# Substitutions in a minibinder against a Thauera terpenica DNA methyltransferase

Target, methylated-DNA--[protein]-cysteine S-methyltransferase from Thauera terpenica: MSDLDAVIALPFGPLGIRSAGAELSELIFLAPDSTLQEPENDTARAAAVALHAWFDDPAAALALPLRACGTPFQRRVWAAISAIPPGQTRSYGELARQLGSAARAVGQACGANPFPLIVPCHRVTSAQGLGGFAHSSGGWLLEVKRWLLRHEGAT

Starting minibinder, 64 residues: DRRRLRRRRLELRAAEIFLRAIRAQRERGDPSDSYYIVNPDGRPVPVSYEEAIRYFEAIIRRLR

Folding the sequences together gives this model.
Amino acid sequence: MSDLDAVIALPFGPLGIRSAGAELSELIFLAPDSTLQEPENDTARAAAVALHAWFDDPAAALALPLRACGTPFQRRVWAAISAIPPGQTRSYGELARQLGSAARAVGQACGANPFPLIVPCHRVTSAQGLGGFAHSSGGWLLEVKRWLLRHEGAT
Amino acid sequence: DRRRLRRRRLELRAAEIFLRAIRAQRERGDPSDSYYIVNPDGRPVPVSYEEAIRYFEAIIRRLR
């Protein structure tokens, strides 16, 4: 469970960082009461510094080396999500039409995203509202999604 | 102003740390054909070691 290389505080809540060599392998939204953890290696430290600077100044650019992963379909979904600008959203159905797929398959690929926040799956919504987030449709994860959308001016 | 200068210093330090780590990984001969870099507009793209190194070198030159 706690094989994270850092747990840092961001304005929406704690974020876990997992690294592999010079790359980030996963970012994980964590429950609000999670214990913070100082970075255990240089890659995690650099990510923590970059993320803190980015949230302190919304005009800051963010450059993180992310380990590629996922099936070819997952990567196509994540690329389509990454093209959604801050302040905008797309529905699961819209993305499915763009990708020649179905909303359910897109939703599952969104939930499998190892880099939430950076691959901005919080910008994907249902036709009737926020939809799910990280395989969840309620609780503190939805509050993170709401915070991120408001922070970006999408709501 | 002072907030922009502090941000610039932190971004520079992070980029230098990443560049050192990427160069060390390449020197060891670790394969990597799946590096993703988040573009300024938030879009990750796959890159080689050489592309990642050039990317962070350019950031460092811009921020110094």

The binder's first helix lay along a target helix presenting the small side chains of Ala46, Ala47, Val49, Ala50 and Ala53. Its first strand and second helix met the largely nonpolar target loop from Ala63 to Leu66, and target Glu23 and Asp57 supplied flanking negative charges. All structures were modeled and all binding effects predicted, not measured.

## Mutant 1

The predicted effect of leucine 10 to isoleucine, phenylalanine 18 to glutamate and aspartate 41 to phenylalanine was a large reduction in binding from the starting design. Phe18 had packed against target Ala46, Ala47, Leu64 and Pro65, nonpolar surroundings that probably suited a carboxylate poorly. The mutant could not be placed reliably, and no substitution was isolated.

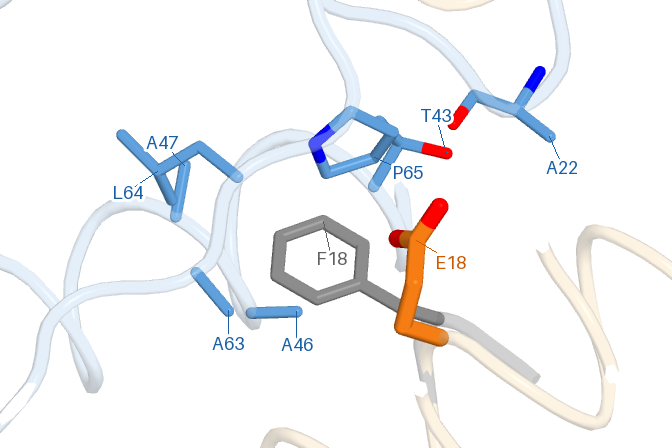
Phenylalanine 18 (gray) to glutamate (orange), overlaid on the earlier pose, near target Ala46, Ala47, Leu64 and Pro65 (blue). Dashes in these pictures mark polar contacts in a single prediction; only those that persist from model to model count as bonds in the text.

## Mutant 2

Predicted binding with alanine 14 to leucine, isoleucine 22 to threonine and tyrosine 35 to alanine trailed far behind that of the running best. No dependable complex emerged. Leucine may have crowded target Ala46, Val49 and Ala50, where Ala14 had fitted, while truncating Tyr35 removed a ring that lay against target Ala22, Glu23 and Pro65.

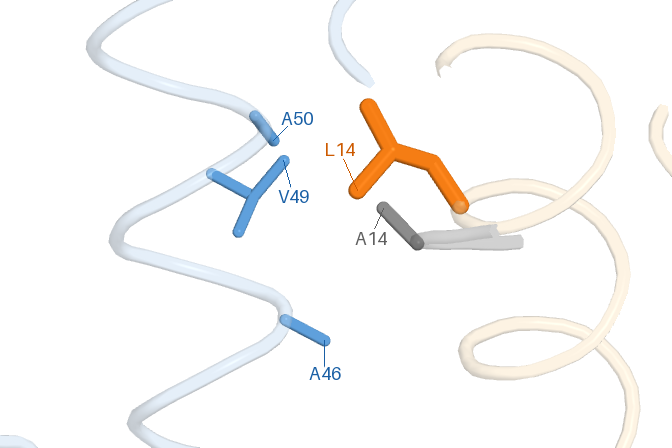
Alanine 14 to leucine, with target Ala46, Val49 and Ala50.

## Mutant 3

Together, phenylalanine 18 to valine, alanine 21 to tyrosine and tyrosine 36 to arginine were highly unfavorable for modeled binding. The binder's placement became uncertain. Plausible costs included a shortened nonpolar anchor at position 18, extra bulk against target Ala22 and a charge beside target Leu66.

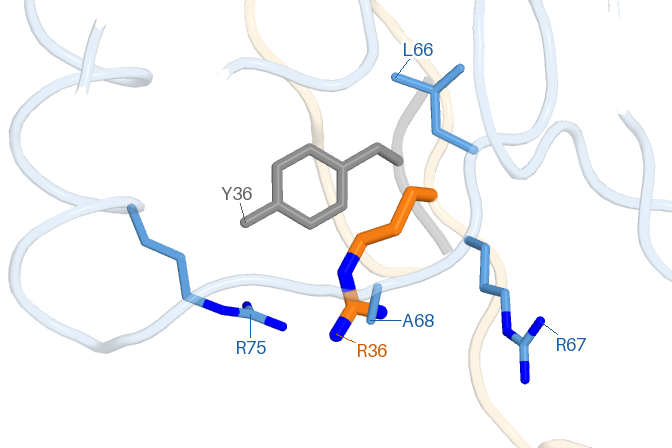
Tyrosine 36 to arginine, with target Leu66, Arg67, Ala68 and Arg75.

## Mutant 4

With alanine 21 to phenylalanine and isoleucine 37 to valine, computed binding came out weaker than for the running best. Ala21 had rested against target Ala22, whereas Ile37 only grazed target Leu64 and Pro65. Position 21 may have lacked room for a ring, although no trustworthy structure was available to confirm this.

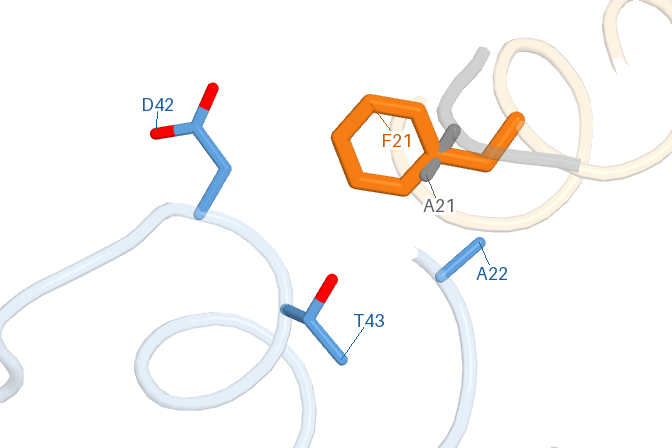
Alanine 21 to phenylalanine, with target Ala22, Asp42 and Thr43.

## Mutant 5

Given glutamine 25 to leucine and valine 38 to phenylalanine, the mutant was expected to fall short of the running best in binding. Its docking was unresolved. Leucine could not reproduce the hydrogen bond from Gln25 to the backbone of target Ala22, and phenylalanine may have been too large where Val38 met target Ile118.

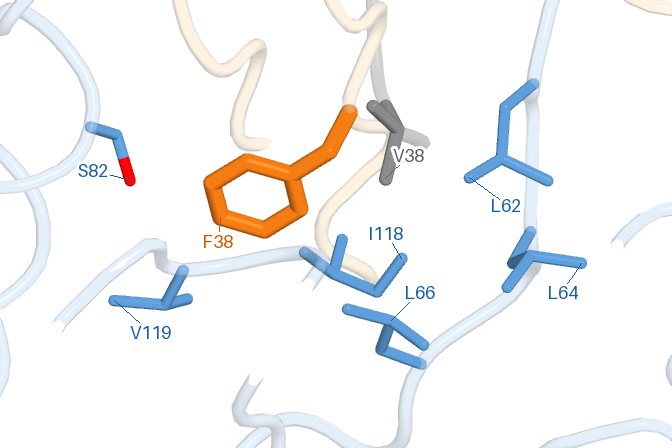
Valine 38 to phenylalanine, with target Leu62, Leu64, Leu66 and Ile118.

## Mutant 6

The predicted effect of isoleucine 17 to tyrosine on binding, judged against the running best, was an improvement. Tyrosine kept the packing against target Asp42 and Ala46 and also reached target Thr43, packing against it and hydrogen bonding to its side chain and backbone. A ring tipped with a hydroxyl apparently suited this polar end of the helix. The substitution was carried forward.

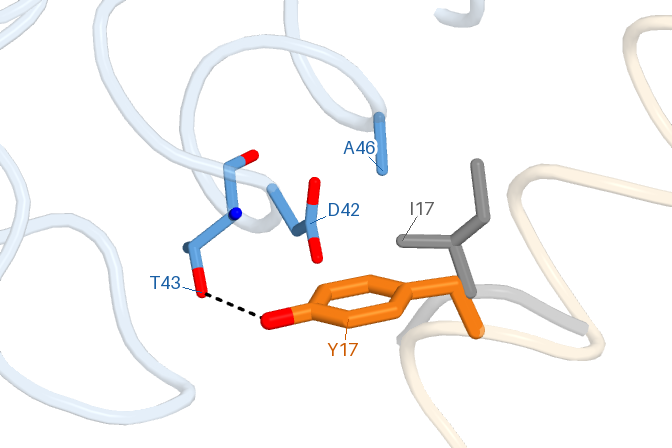
Isoleucine 17 to tyrosine, with target Asp42, Thr43 and Ala46.

## Mutant 7

Modeled binding with arginine 4 to asparagine and phenylalanine 18 to asparagine lagged far behind that of the running best. Arg4 had formed a salt bridge with target Asp57, and Phe18 had bridged the target's helix and loop. Losing either could explain why no convincing complex formed.

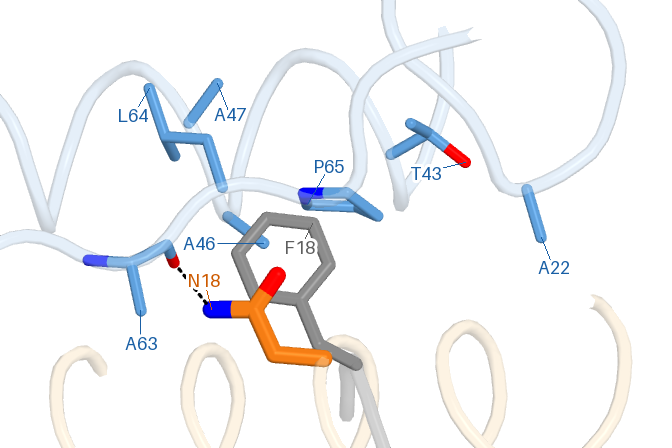
Phenylalanine 18 to asparagine, with target Ala46, Ala47, Leu64 and Pro65.

## Mutant 8

Combining tyrosine 35 to phenylalanine with tyrosine 36 to leucine was favorable for predicted binding. Phe35 gave up a hydrogen bond to target Glu23 but still packed against that residue and target Pro65. Leu36 preserved the backbone hydrogen bond and packing with target Leu66 and added target Ala68, suggesting a closer fit to the loop. Both substitutions were retained.

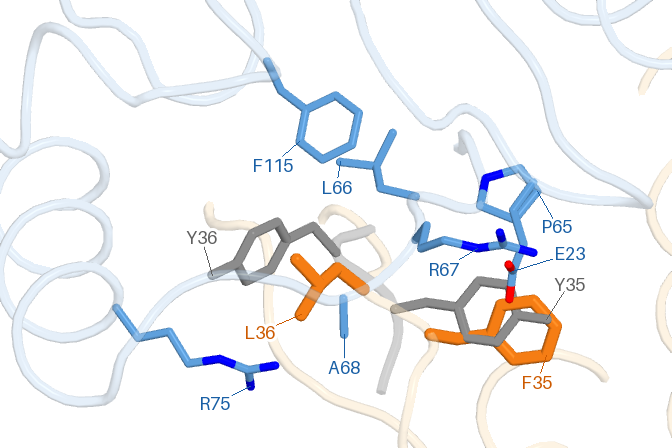
Tyrosine 35 to phenylalanine and tyrosine 36 to leucine, with target Glu23, Pro65, Leu66 and Ala68.

## Mutant 9

With proline 46 to glutamate and isoleucine 59 to tyrosine, computed binding came out stronger than for the running best. Ile59 had only brushed target Ala63, whereas Tyr59 packed against target Ala61 and Ala63 and hydrogen bonded to the former's backbone. Glu46 came just within reach of target Ala68 and Arg75. These gains apparently outweighed losses elsewhere, including a backbone hydrogen bond between binder Ser34 and target Ala68. Both substitutions were kept.

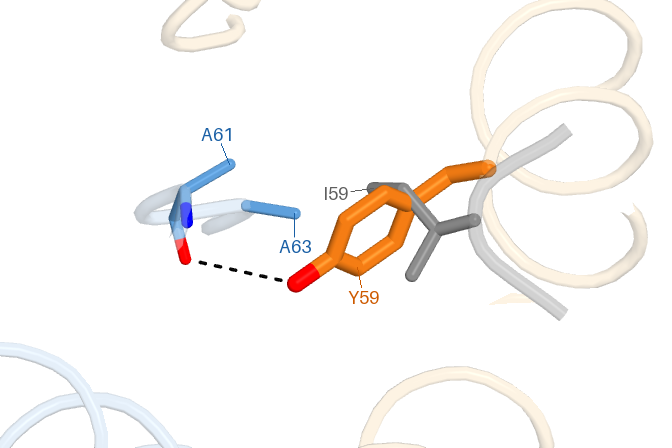
Isoleucine 59 to tyrosine, with target Ala61 and Ala63.

## Mutant 10

Given tyrosine 55 to valine, the mutant was expected to roughly equal the running best in binding. Tyr55 had made only marginal contact with target Ala63, and valine made no lasting contact, suggesting that the ring contributed little. The substitution was not adopted.

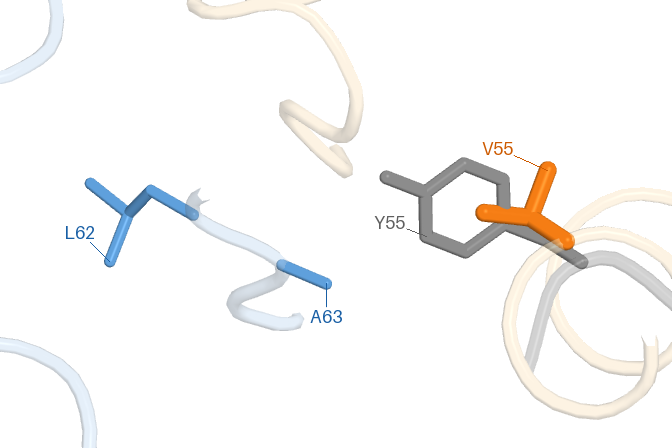
Tyrosine 55 to valine, with target Leu62 and Ala63.

## Mutant 11

The joint effect of glutamate 11 to leucine, glutamine 25 to glutamate and phenylalanine 56 to leucine was an improvement in predicted binding. Glu11 had skimmed the surface, but Leu11 settled against target Ala50, Ala53 and Trp54. Glu25 still hydrogen bonded to the backbone of target Ala22, though near the like charge of target Glu23, and Leu56 lost most of the packing against target Ala63 and Pro65. The nonpolar contact at position 11 may have offset these costs, but it was not tested alone. All three were carried forward.

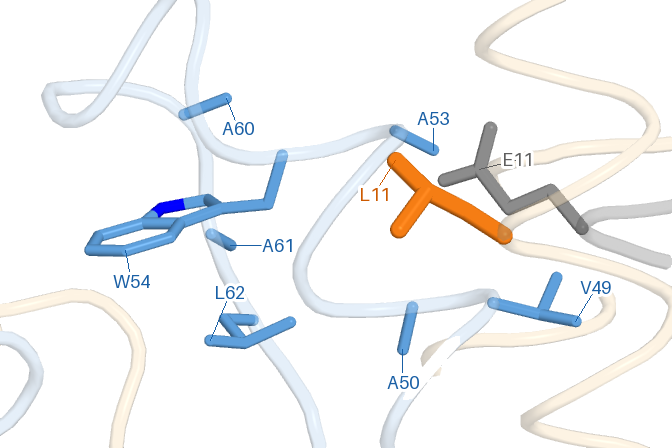
Glutamate 11 to leucine, with target Ala50, Ala53 and Trp54.

## Mutant 12

Predicted binding with leucine 11 to tyrosine, leucine 36 to valine and valine 38 to arginine fell far below that of the running best. The binder shifted to a different pose, with Tyr11 against target Pro11, His52 and Phe55, Arg38 paired with target Glu26, and Val36 separated from target Leu66. The original site may not have accommodated a larger residue at position 11 or a charge near the target leucines around position 38.

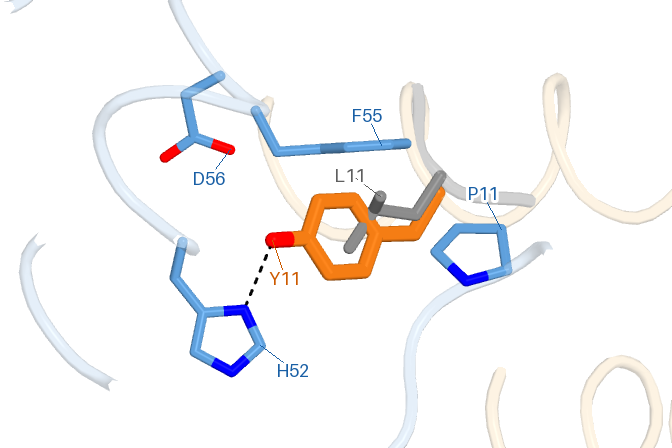
Leucine 11 to tyrosine, with the old binder overlaid on the new pose, near target Pro11, His52 and Phe55.

## Mutant 13

Pairing phenylalanine 18 to tyrosine with isoleucine 22 to leucine was unfavorable for modeled binding. Tyr18 gained hydrogen bonds to the backbone of target Thr43 and Ala47, but binder positions 21 and 22 both lost their packing against target Ala22. The new bonds may not have repaid that loss and the cost of burying a hydroxyl.

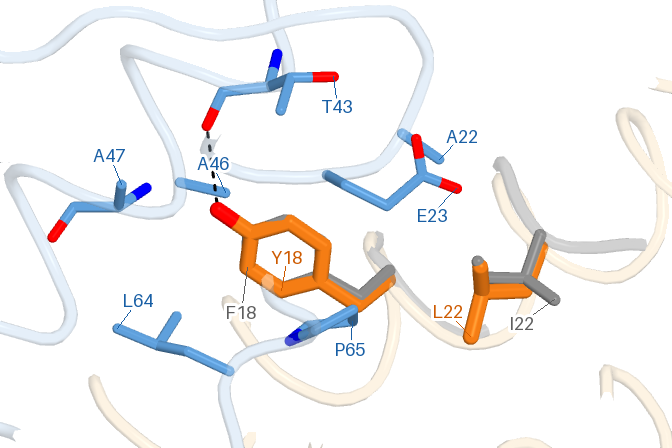
Phenylalanine 18 to tyrosine and isoleucine 22 to leucine, with target Ala22, Thr43, Ala47 and Pro65.

## Mutant 14

With isoleucine 22 to lysine, glutamate 25 to isoleucine and tyrosine 55 to arginine, computed binding came out weaker than for the running best. Lys22 traded packing against target Ala22 for a salt bridge to target Glu23. Ile25 lost the hydrogen bond to target Ala22, and Arg55 left target Ala63. The salt bridge was apparently insufficient compensation.

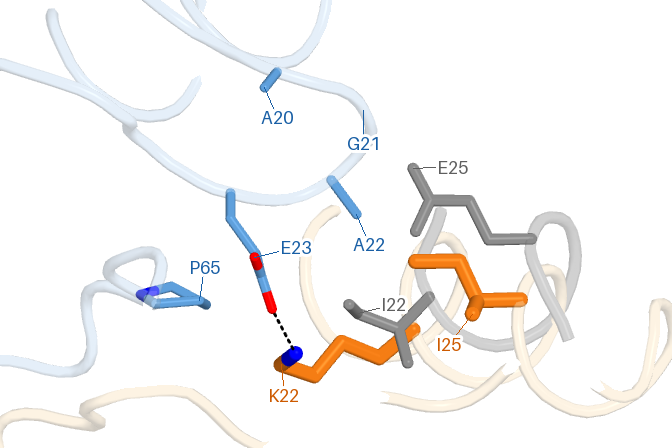
Isoleucine 22 to lysine and glutamate 25 to isoleucine, with target Ala22, Glu23 and Pro65.

## Mutant 15

Given arginine 8 to lysine and tyrosine 17 to isoleucine, the mutant was expected to bind less well than the running best. Neither residue at position 8 engaged the target steadily. The likelier cause was the reversion at position 17, which removed the packing and hydrogen bonds with target Thr43.

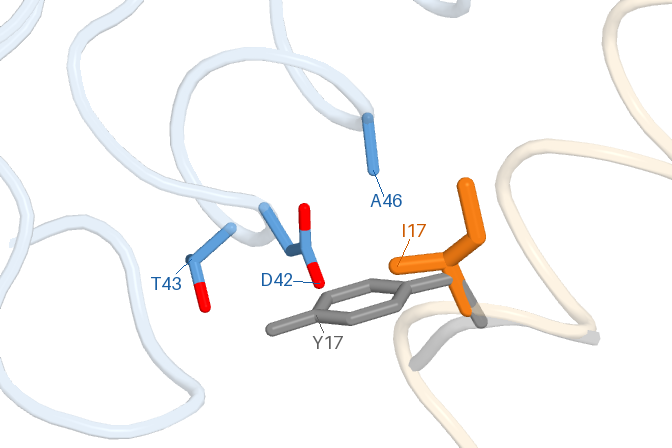
Tyrosine 17 to isoleucine, with target Asp42, Thr43 and Ala46.

## Mutant 16

The predicted effect of leucine 36 to valine, proline 44 to leucine and arginine 62 to isoleucine on binding was neutral. Val36 maintained the contacts with target Leu66 and Ala68, and Ile62 lost a glancing contact with target Ala61. Unlike the loosely engaged proline, Leu44 packed against target Trp78, Ser82 and Val119, its backbone hydrogen bonding to that serine. The contacts did not explain the lack of gain, and the running best was unchanged.

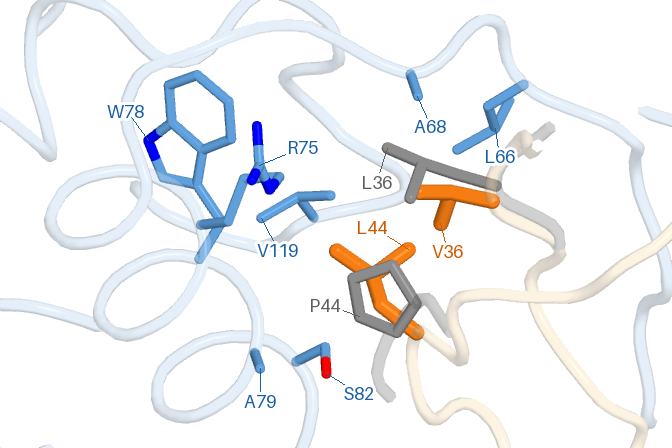
Leucine 36 to valine and proline 44 to leucine, with target Leu66, Ala68, Trp78, Ser82 and Val119.

## Mutant 17

Modeled binding by the tyrosine 17 to threonine mutant trailed that of the running best. Threonine still touched target Asp42 and Ala46 but missed target Thr43. A hydroxyl on so short a side chain apparently could not substitute for tyrosine's reach.

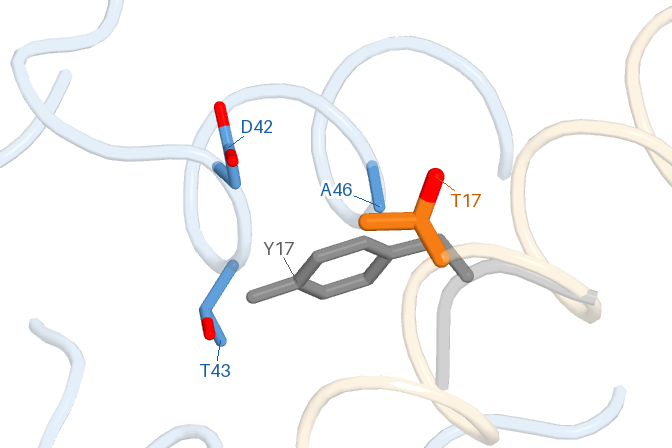
Tyrosine 17 to threonine, with target Asp42, Thr43 and Ala46.

## Mutant 18

Together, aspartate 33 to lysine, proline 44 to leucine and alanine 52 to methionine were favorable for predicted binding. All three positions had made little or no contact. Lys33 now formed a salt bridge with target Glu23, which no longer lay close to binder Glu25. Leu44 packed against target Trp78, Ala79 and Val119 and hydrogen bonded through its backbone to target Ser82, while Met52 covered target Pro65. Because Leu44 had also appeared in a neutral mutant, its share was uncertain. All three were retained.

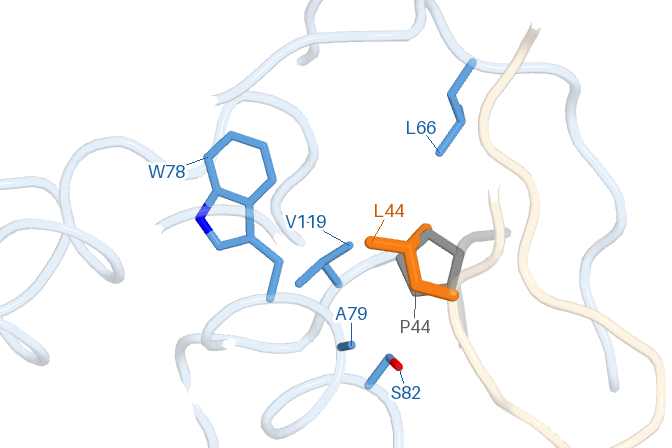
Proline 44 to leucine, with target Trp78, Ala79, Ser82 and Val119.

## Final design

Mutant 18 was the best overall, with predicted binding far better than at the start. It accumulated the substitutions of mutants 6, 8, 9, 11 and 18, and its interface was modeled with confidence.

Final sequence: DRRRLRRRRLLLRAAEYFLRAIRAERERGDPSKSFLIVNPDGRLVEVSYEEMIRYLEAYIRRLR

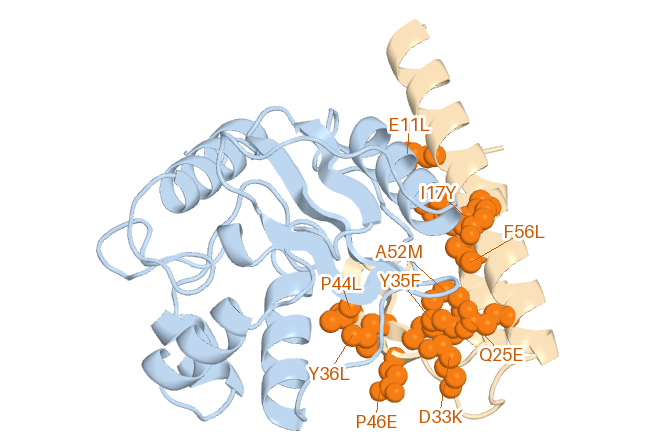
The final complex, with the target pale blue, the binder pale orange and side chains that differ from the start as orange spheres.

## What the predictions favored

Along the target's alanine-rich helix, the predictions favored nonpolar binder residues of closely matched size: leucines at 10 and 11, alanine at 14 and phenylalanine at 18, with Ala21 and Ile22 against target Ala22. Tyrosine at 17, long enough to hydrogen bond to target Thr43, was the best-supported preference, since most others rested on combined substitutions.

Along the target loop, they favored binder Phe35, Met52 and Tyr59, plus an aliphatic residue at 36 whose backbone paired with target Leu66. Binder Leu44 extended the interface toward target Trp78. At the edges, the preferred design kept a hydrogen-bonding side chain at 25 and paired binder Arg7, Lys33 and Glu46 with target Asp57, Glu23 and Arg75, respectively.

The predictions argued against replacing binder Phe18 or Ile22, shortening Tyr17, or placing bulky side chains at 14, 21 or 38. Added hydrogen bonds and salt bridges tended to accompany better predicted binding when the neighboring nonpolar packing was preserved.